Substitutions in a nanobody against an OmpR/PhoB-type domain

The target is an OmpR/PhoB-type domain-containing protein from the Terrabacteria group.

Target sequence: MPKPFDYAELVARVQALGRRSQAPVPPLLTRGDIVLDTPRMQAFRDGRYLALSRKEFAVLEVLMRADGAIVSAEELLERAWDEHTDPFSGVVRVTMSKLCAKLGDPPVIETVAGSGYRLP

Starting nanobody, numbered sequentially rather than by an antibody scheme: EVQLLESGGGEVQPGGSLRLSCAASGFTISDDAMSWYRQAPGKQREWVSEISPDGSTIYAESVKGRFTISRDNAKNTLYLQMSSLRAEDTAVYYCAKDPAGPLSLEPTHWGQGTLVTVKP

Modelled complex:
């Protein structure tokens, strides 16, 4: 899927024109060289667009909001999947594998054996 | 009607090579993300590699540097070149039509699979 049109400029203009007492933080999340635009479901690493699936984006968002804390596979399942998803399907591991491959080098998501995943 | 038919599996010695093919019909393979998955006996299915419509490729860490995904658009055929094969690569390999972007992680269509056995 090609990169959508200029979302960051639109968001910045709306925020500059209308916001005085509203939430001061734009919908962009940043950590290291990763930027997420949650309303548009767009992700970038070092300015390069990442073509993430809905679940890959959701997992990345959870890890970024955890501010470097370890997030267990169970917590990822609860926050990024609905309760009807089979916890033993391996879906978290498949999603994580694809997300890490799309994020590329150097690796940014750390697997903490026996505990879960973090984006330090 | 979308159909995917894998071939090229067989028995191989450790360190050997195989090339898997996936003949696609009912759609143009260059219009979609195409992936290989595998499932070893008694294990959950895992993602192996993906080629995007623009030709970019990504790989699971376990196969990076040993496997190469490619396609021949004129033949509407996806390939997986496997080299330096190991016992842990023994699995049924599946071709999948795997939508990219904000859609579900789950592939929309699967082949029936082709068995690769790496003799101990």
């Amino acid at each position: 899927m090609p990169k959508p049109f200029d979302y960051a400029e639109l968001v910045a203009r709306v925020q500059a024109l209308g916001r005085r007492s509203q939430a001061p933080v734009p919908p962009l999340l940043t950590r290291g060289d990763i930027v997420l635009d949650t309303p548009r479901m767009q992700a970038f690493r070092d300015g390069r667009y990442l073509a993430l699936s809905r679940k890959e984006f959701a997992v990345l968002e959870v890890l970024m909001r955890a501010d470097g804390a370890i997030v267990s596979a169970e917590e990822l399942l609860e926050r990024a999947w609905d309760e009807h998803t089979d916890p033993f399907s391996g879906v978290v591991r498949v999603t994580m594998s694809k997300l890490c491959a799309k994020l590329g080098d150097p690796p940014v998501i750390e697997t903490v054996a026996g505990s879960g995943y973090r984006l330090p | 009607e979308v159909q995917l038919l894998e071939s090229g599996g067989g028995e191989v010695q450790p360190g050997g090579s195989l090339r898997l093919s996936c003949a696609a019909s009912g759609f143009t393979i260059s219009d979609d993300a195409m992936s290989w998955y595998r499932q070893a006996p008694g294990k959950q299915r895992e993602w192996v590699s993906e080629i995007s419509p623009d030709g970019s490729t990504i790989y699971a860490e376990s196969v990076k540097g040993r496997f190469t995904i490619s396609r021949d658009n004129a033949k509407n055929t996806l390939y997986l070149q496997m080299s330096s094969l190991r016992a842990e690569d023994t699995a049924v390999y599946y071709c999948a039509k795997d939508p990219a972007g904000p859609l579900s992680l789950e592939p929309t269509h699967w082949g029936q699979g082709t068995l690769v056995t790496v003799k101990p």

Nothing here is measured in a laboratory; every structure and every effect on binding is a model's prediction.

1. The binder's Leu105, in CDR3, rests against target Lys55. Quick check on Leu105 to Thr: predicted gain, loss, or wash? Result: Gain, and this variant becomes the parent sequence. Threonine is smaller and more polar but lies against the same lysine, so the contacts do not explain the improvement.

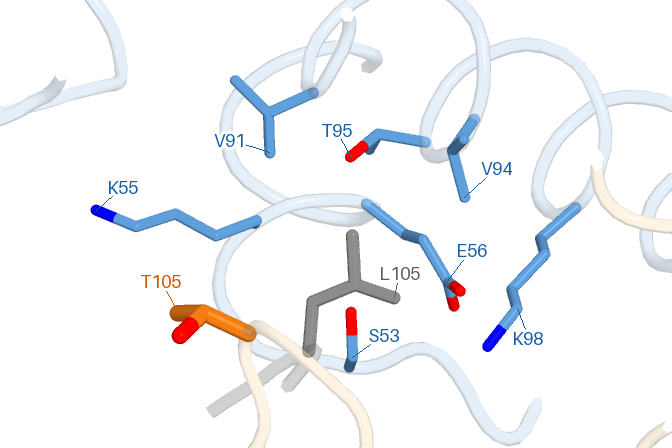
Leu105 to Thr, with the old side chain gray, the new one orange, and target residues including Lys55, Val91 and Val94 blue. Only one of the repeated predictions is pictured each time, with dashes for its possible hydrogen bonds; some don't hold up in repeat predictions, and the text doesn't count them.

2. The binder's Asp98, in CDR3, forms a salt bridge with target Lys98. For predicted binding, is Asp98 to Lys an upgrade or a downgrade? Result: A large downgrade, and the parent sequence stays. The variant has no reliable placement on the target. The likely cause is that an attractive pair becomes a meeting of positive charges.

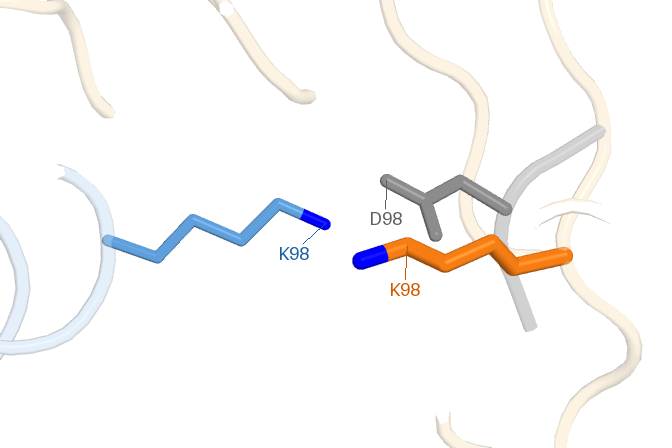
Asp98 to Lys, laid onto the earlier design's pose beside target Lys98.

3. Near the binder's salt-bridging Asp98, its Gly101 grazes target Ser53. Might Asp98 to Arg with Gly101 to Phe make a weaker predicted binder? Result: Yes, far weaker, and neither is kept. The modelled complex is too uncertain to read. Charge reversal opposite target Lys98 is again a plausible cause, though the bulky phenylalanine may contribute.

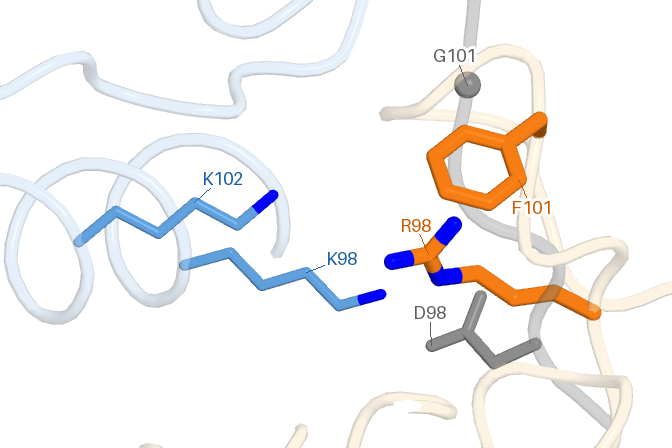
Asp98 to Arg and Gly101 to Phe, laid onto the earlier design's pose with target Lys98 and Lys102.

4. Asp98 to Gly removes the binder side chain that pairs with target Lys98. Is that a predicted gain, loss, or wash? Result: A large loss, so aspartate stays. Again no dependable pose emerges. Glycine adds no positive charge, which suggests that losing the salt bridge is costly in itself, although a looser loop could also matter.

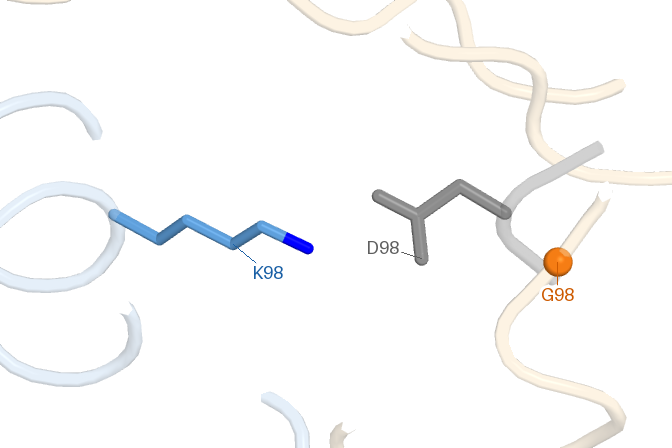
Asp98 to Gly, shown with target Lys98.

5. The binder's Ile58, in CDR2, lies against target Ala101 and Lys102, while its Gly101 and Leu103 brush target Ser53 and Arg54, respectively. Is combining Ile58 to Val, Gly101 to Ser and Leu103 to Thr a predicted upgrade or downgrade? Result: A downgrade, and none is kept. Val58 loses target Ala101, Ser101 makes no lasting contact, and Thr103 still brushes Arg54. Binder Tyr37, Glu50 and Glu106 gain contacts, while Gln44 loses its hydrogen bond to the backbone of target Phe88. Reduced packing by valine may matter, but no substitution is isolated.

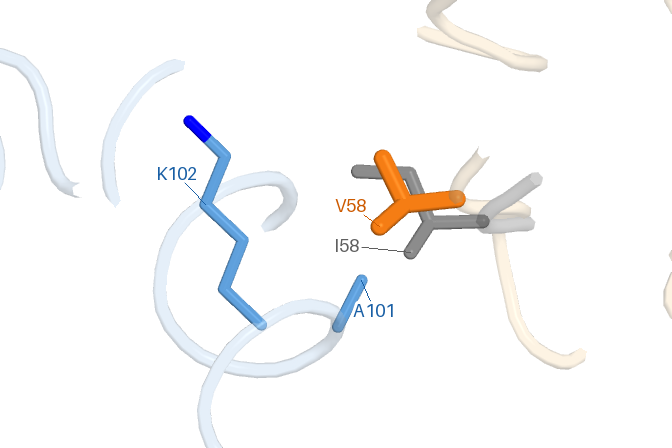
Ile58 to Val, shown with target Ala101 and Lys102.

6. Ile58 to Ala trims the binder side chain spanning target Ala101 and Lys102. Would you expect weaker binding? Result: Yes, it is predicted to be weaker, and isoleucine stays. The pose is uncertain, but a methyl group is probably too short to cover the target's alanine and the hydrocarbon stem of its lysine.

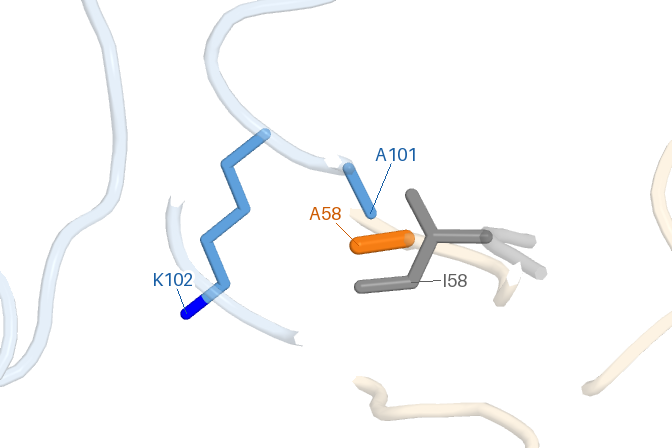
Ile58 to Ala, shown with target Ala101 and Lys102.

7. The binder's Thr105 sits against target Lys55. Quick check on Thr105 to Glu: predicted gain, loss, or wash? Result: Wash, so the parent sequence stands. Glu105 forms a salt bridge with target Arg54, and binder Leu103 meets target Met41. Binder Gln44 trades target Phe88 for contacts with Ser89 and Gly90. The new charge pair may only repay what is given up.

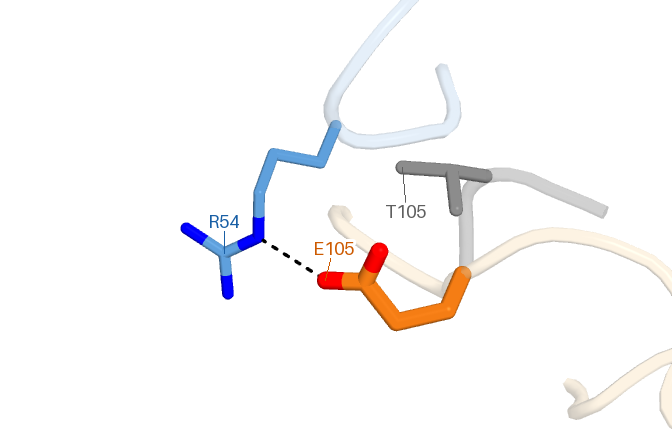
Thr105 to Glu beside target Arg54, with the old binder laid onto the new pose.

8. The binder's Ile58 covers target Ala101 and Lys102, its Ala100 has no stable partner, and its Gly101 skims target Ser53. For modelled binding, are Ile58 to Val, Ala100 to Asp and Gly101 to Asp together an upgrade or a downgrade? Result: A downgrade, and all are dropped. Val58 keeps only target Ala101, and neither aspartate finds a steady partner. New contacts from binder Tyr37, Glu50 and Pro102 do not compensate. A shorter residue 58 is again a suspect, though it does not change alone.

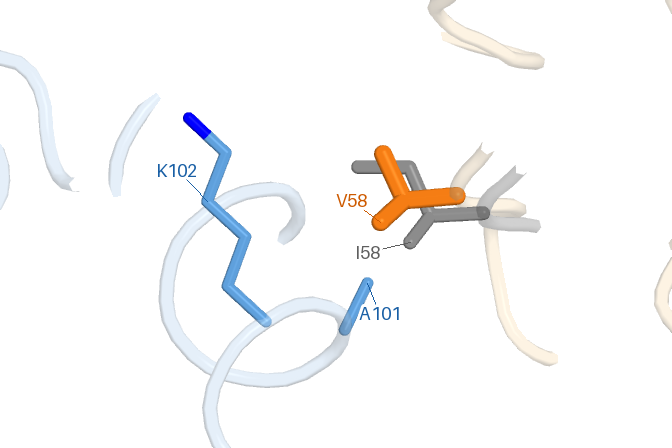
Ile58 to Val, beside target Ala101 and Lys102.

9. Thr105 to Asp puts a short acidic side chain where the binder touches target Lys55. Could you tell whether it weakens predicted binding? Result: Not weaker, just about equivalent, and threonine stays. Like glutamate, the aspartate pairs with target Arg54, while binder Gln44 shifts its hydrogen bond from target Phe88 to Ser89. A salt bridge from this position seems to add little.

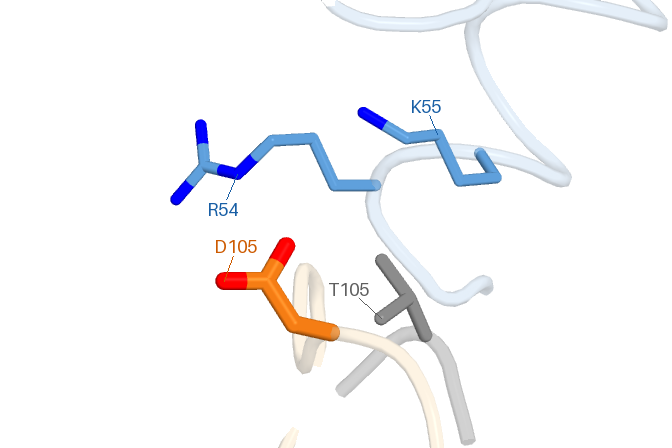
Thr105 to Asp, shown with target Arg54 and Lys55.

10. The binder's Gly101 grazes target Ser53, and its Thr105 leans on target Lys55. Gly101 to Asp with Thr105 to Ser: predicted gain, loss, or wash? Result: Wash, and neither is adopted. Ser105 preserves the lysine contact, and Asp101 has no consistent partner. Binder Leu103 gains a backbone hydrogen bond with target Arg54, and binder Tyr37 and Pro102 reach target Val94 and Met1, with no evident net benefit.

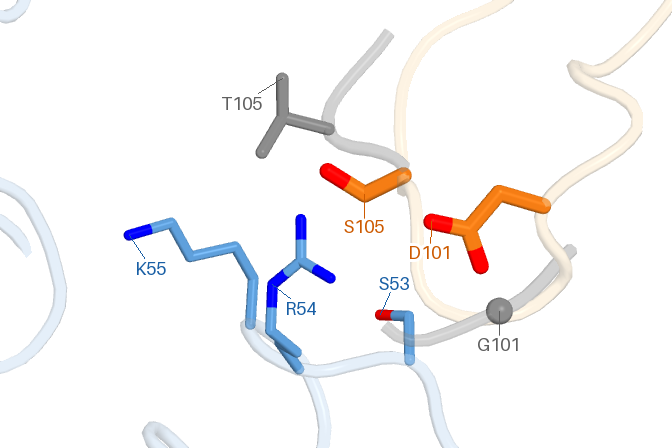
Gly101 to Asp and Thr105 to Ser, shown with target Ser53, Arg54 and Lys55.

11. The binder's Ile58 contacts target Ala101 and Lys102, and its Thr105 contacts target Lys55. Is Ile58 to Phe with Thr105 to Phe a predicted upgrade or downgrade? Result: Neither; a sideways move that leaves the parent sequence in place. Phe58 covers the same residues, Phe105 settles on target Val91, and binder Glu50 gains a salt bridge with target Lys102. Position 58 appears to have room for a ring, although opposing effects could be cancelling.

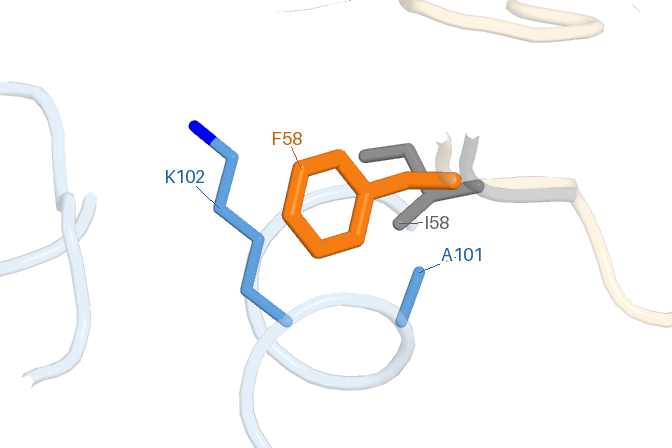
Ile58 to Phe, shown with target Ala101 and Lys102.

12. The binder's Ser104, in CDR3, makes glancing contact with target Ser53. Might Ser104 to Thr weaken computed binding? Result: Not weaker, just about the same, so serine stays. Thr104 makes a backbone-to-backbone hydrogen bond with target Arg54, while binder Tyr37 loses its hydrogen bond to target Lys98. These changes may offset each other.

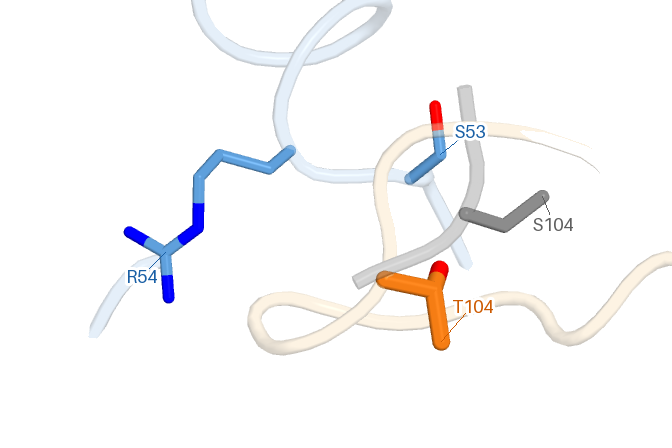
Ser104 to Thr, shown with target Ser53 and Arg54.

13. The binder's Leu103 only just reaches target Arg54. Quick check on Leu103 to Gln: predicted gain, loss, or wash? Result: Wash, and it is not carried forward. Binder Tyr37 gains contact with target Val94, and binder Glu106 hydrogen-bonds to target Trp81. Gln103 itself remains at the fringe of Arg54, which may be why its polarity matters little.

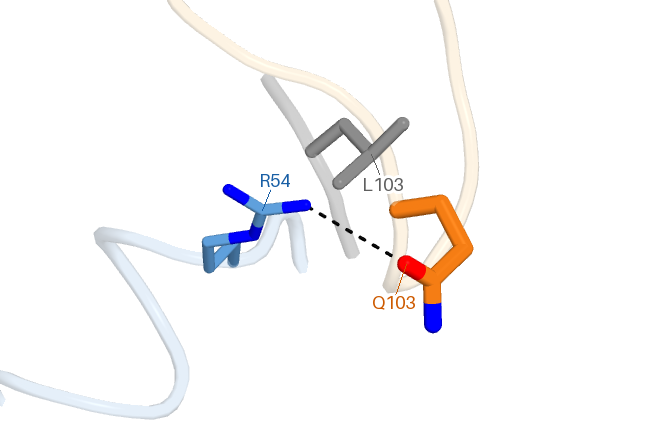
Leu103 to Gln beside target Arg54, with the old binder laid onto the new pose.

14. Asp98 to Tyr replaces the binder's salt bridge to target Lys98 with a neutral aromatic side chain. For predicted binding, is it an upgrade or a downgrade? Result: A downgrade, with no trustworthy pose, and aspartate stays. Basic, tiny and aromatic replacements all fare worse, pointing to the negative charge as the feature that matters.

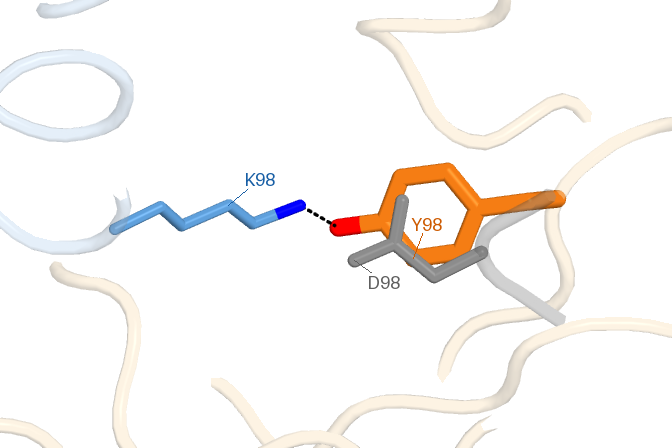
Asp98 to Tyr, shown with target Lys98.

15. The binder's Glu50, in CDR2, also pairs with target Lys98; its Ala100 lacks a steady contact, and its Leu103 brushes target Arg54. Would Glu50 to Gln, Ala100 to Asp and Leu103 to His together weaken predicted binding? Result: Not weaker; stronger, in fact, and all enter the parent sequence. Gln50 only skims target Lys98 and Lys102, and His103 has no stable partner. Asp100 forms a salt bridge with target Lys102, despite lying near the like-charged target Glu56. Binder Gly101 and Ser104 gain backbone hydrogen bonds with target Arg54, which binder Thr105 now touches. A better-seated CDR3 may explain the gain, but the credit belongs to the set.

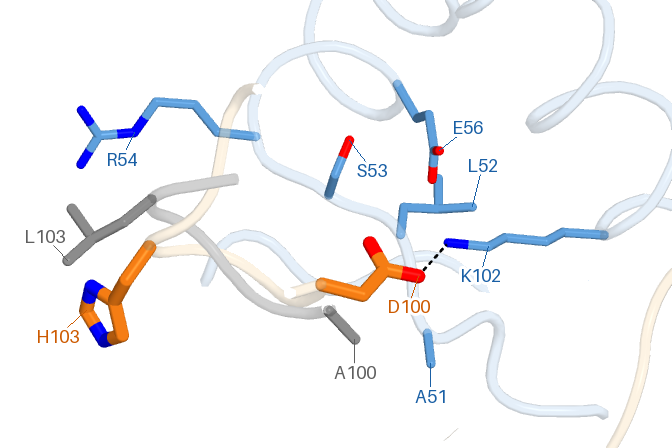
Ala100 to Asp and Leu103 to His, with target residues including Arg54, Glu56 and Lys102.

16. The backbone of binder Gly101 now hydrogen-bonds to that of target Arg54. Gly101 to Asp: predicted gain, loss, or wash? Result: A large loss, and the parent sequence is unchanged. Asp101 holds no steady contact, and binder Ser104 also loses its bond to Arg54. This particular loop arrangement may depend on glycine's flexibility or tolerate extra charge poorly.

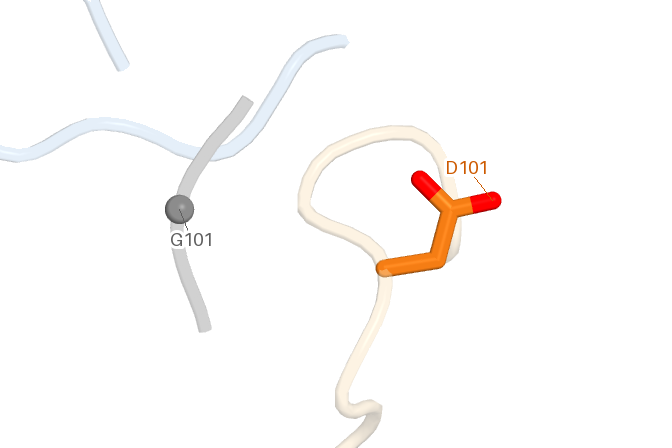
Gly101 to Asp, with the old binder laid onto the new pose and no target residue near enough to draw.

17. The binder's Tyr59, in CDR2, lightly touches target Ala101. For modelled binding, is Tyr59 to Arg an upgrade or a downgrade? Result: An upgrade, and it joins the parent sequence. Arg59 touches that alanine just as lightly, while binder Ser104 and Thr105 lose their hold on target Arg54. The contacts offer no explanation for the gain.

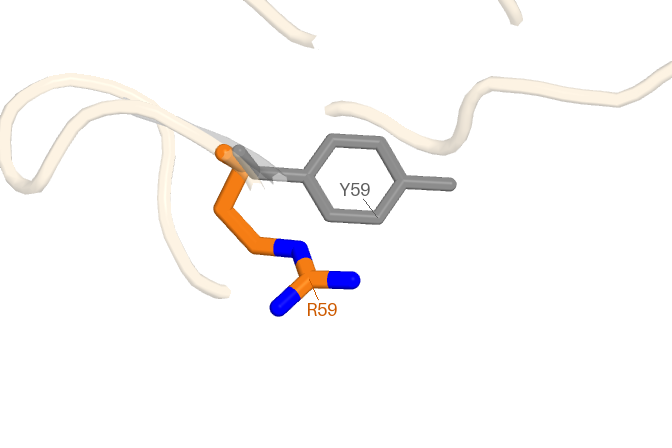
Tyr59 to Arg, with no target residue near enough to draw.

18. The binder's Ile58 rests on target Ala101 and Lys102, and its Gly101 now only grazes target Leu52, Ser53 and Arg54. Might Ile58 to Tyr with Gly101 to Asp make a weaker predicted binder? Result: Not weaker but stronger, and both pass into the parent sequence. Each new residue keeps its predecessor's contacts. Binder Gln50 gains a hydrogen bond to target Lys102. Binder Asp100 leaves that lysine and the repulsive target Glu56 to lie against target Ala51 and bond, backbone to backbone, with target Leu52. Broader packing and relief of repulsion may both help, though neither substitution is isolated. Asp101 may be tolerated here because the glycine it replaces no longer holds a backbone bond.

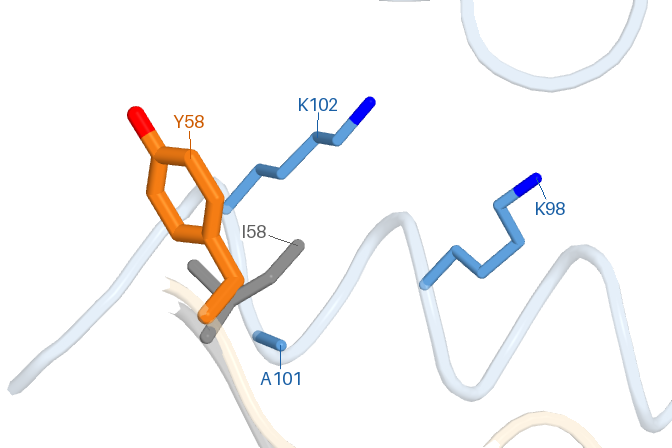
Ile58 to Tyr, shown with target Lys98, Ala101 and Lys102.

19. The binder's Ser52, in CDR2, has no regular contact with the target. Quick check on Ser52 to Gln: predicted gain, loss, or wash? Result: A large loss, so serine stays. Gln52 brushes target Lys102, binder Gln50 loses its hydrogen bond to that lysine, and binder Asp100 loses target Ala51 and Leu52. The longer side chain probably crowds its neighbors out of position.

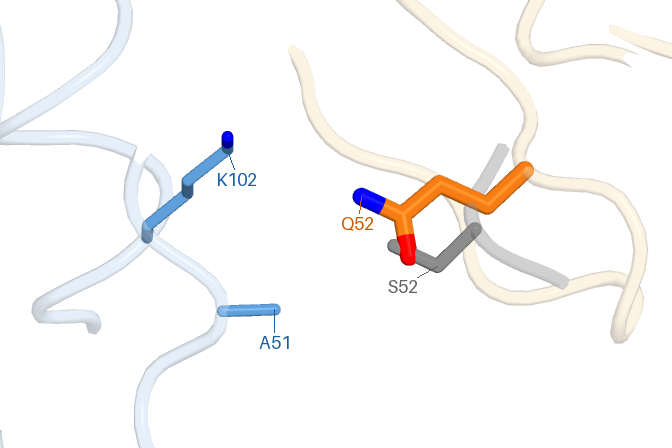
Ser52 to Gln, shown with target Ala51 and Lys102.

The best design overall comes from trial 18. It carries Glu50 to Gln, Ile58 to Tyr, Tyr59 to Arg, Ala100 to Asp, Gly101 to Asp, Leu103 to His and Leu105 to Thr. It is predicted to bind far better than the starting nanobody, with a confidently modelled interface.

Final sequence: EVQLLESGGGEVQPGGSLRLSCAASGFTISDDAMSWYRQAPGKQREWVSQISPDGSTYRAESVKGRFTISRDNAKNTLYLQMSSLRAEDTAVYYCAKDPDDPHSTEPTHWGQGTLVTVKP

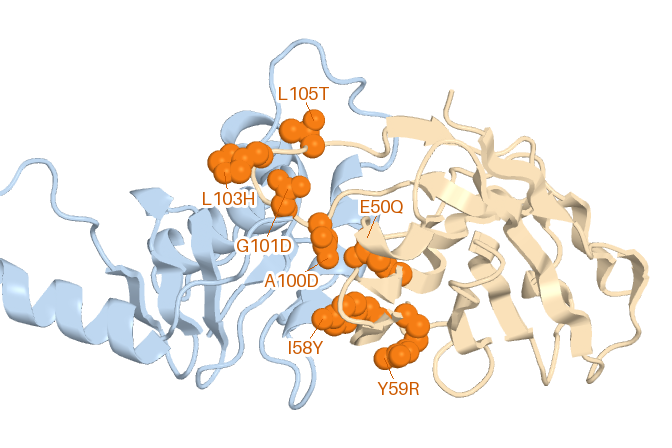
The whole final complex, with the target pale blue, the binder pale orange, and side chains that differ from the start as orange spheres.

What does this target want from a binder? The predictions most clearly favor aspartate at binder position 98, paired with target Lys98. They also favor a substantial side chain at position 58, isoleucine or an aromatic ring, across the target's helical Ala101 and Lys102.

Framework residues supply much of the remaining modelled interface, although no trial substitutes them. Binder Trp47 lays its ring over target Ser97, Lys98 and Ala101, and binder Tyr37 hydrogen-bonds to target Lys98. Binder Gln44 hydrogen-bonds to target Arg93 and the Phe88 backbone, and binder Lys64 pairs with target Asp105.

In the final model, the polar binder Gln50 engages target Lys102, while CDR3 relies heavily on its backbone: Asp100 bonds with target Leu52, and Ser104 again bonds with target Arg54. Binder Pro102 rests on target Met41. Binder positions 103 and 105 accept varied side chains, and the preferences for Thr105 over leucine and Arg59 over tyrosine have no clear explanation in the contacts.

The predictions disfavor replacing binder Asp98, shrinking position 58, and lengthening Ser52 to glutamine. They favor aspartate at binder position 101 only in context, since it is very costly alone in one parent sequence and part of a gain in another.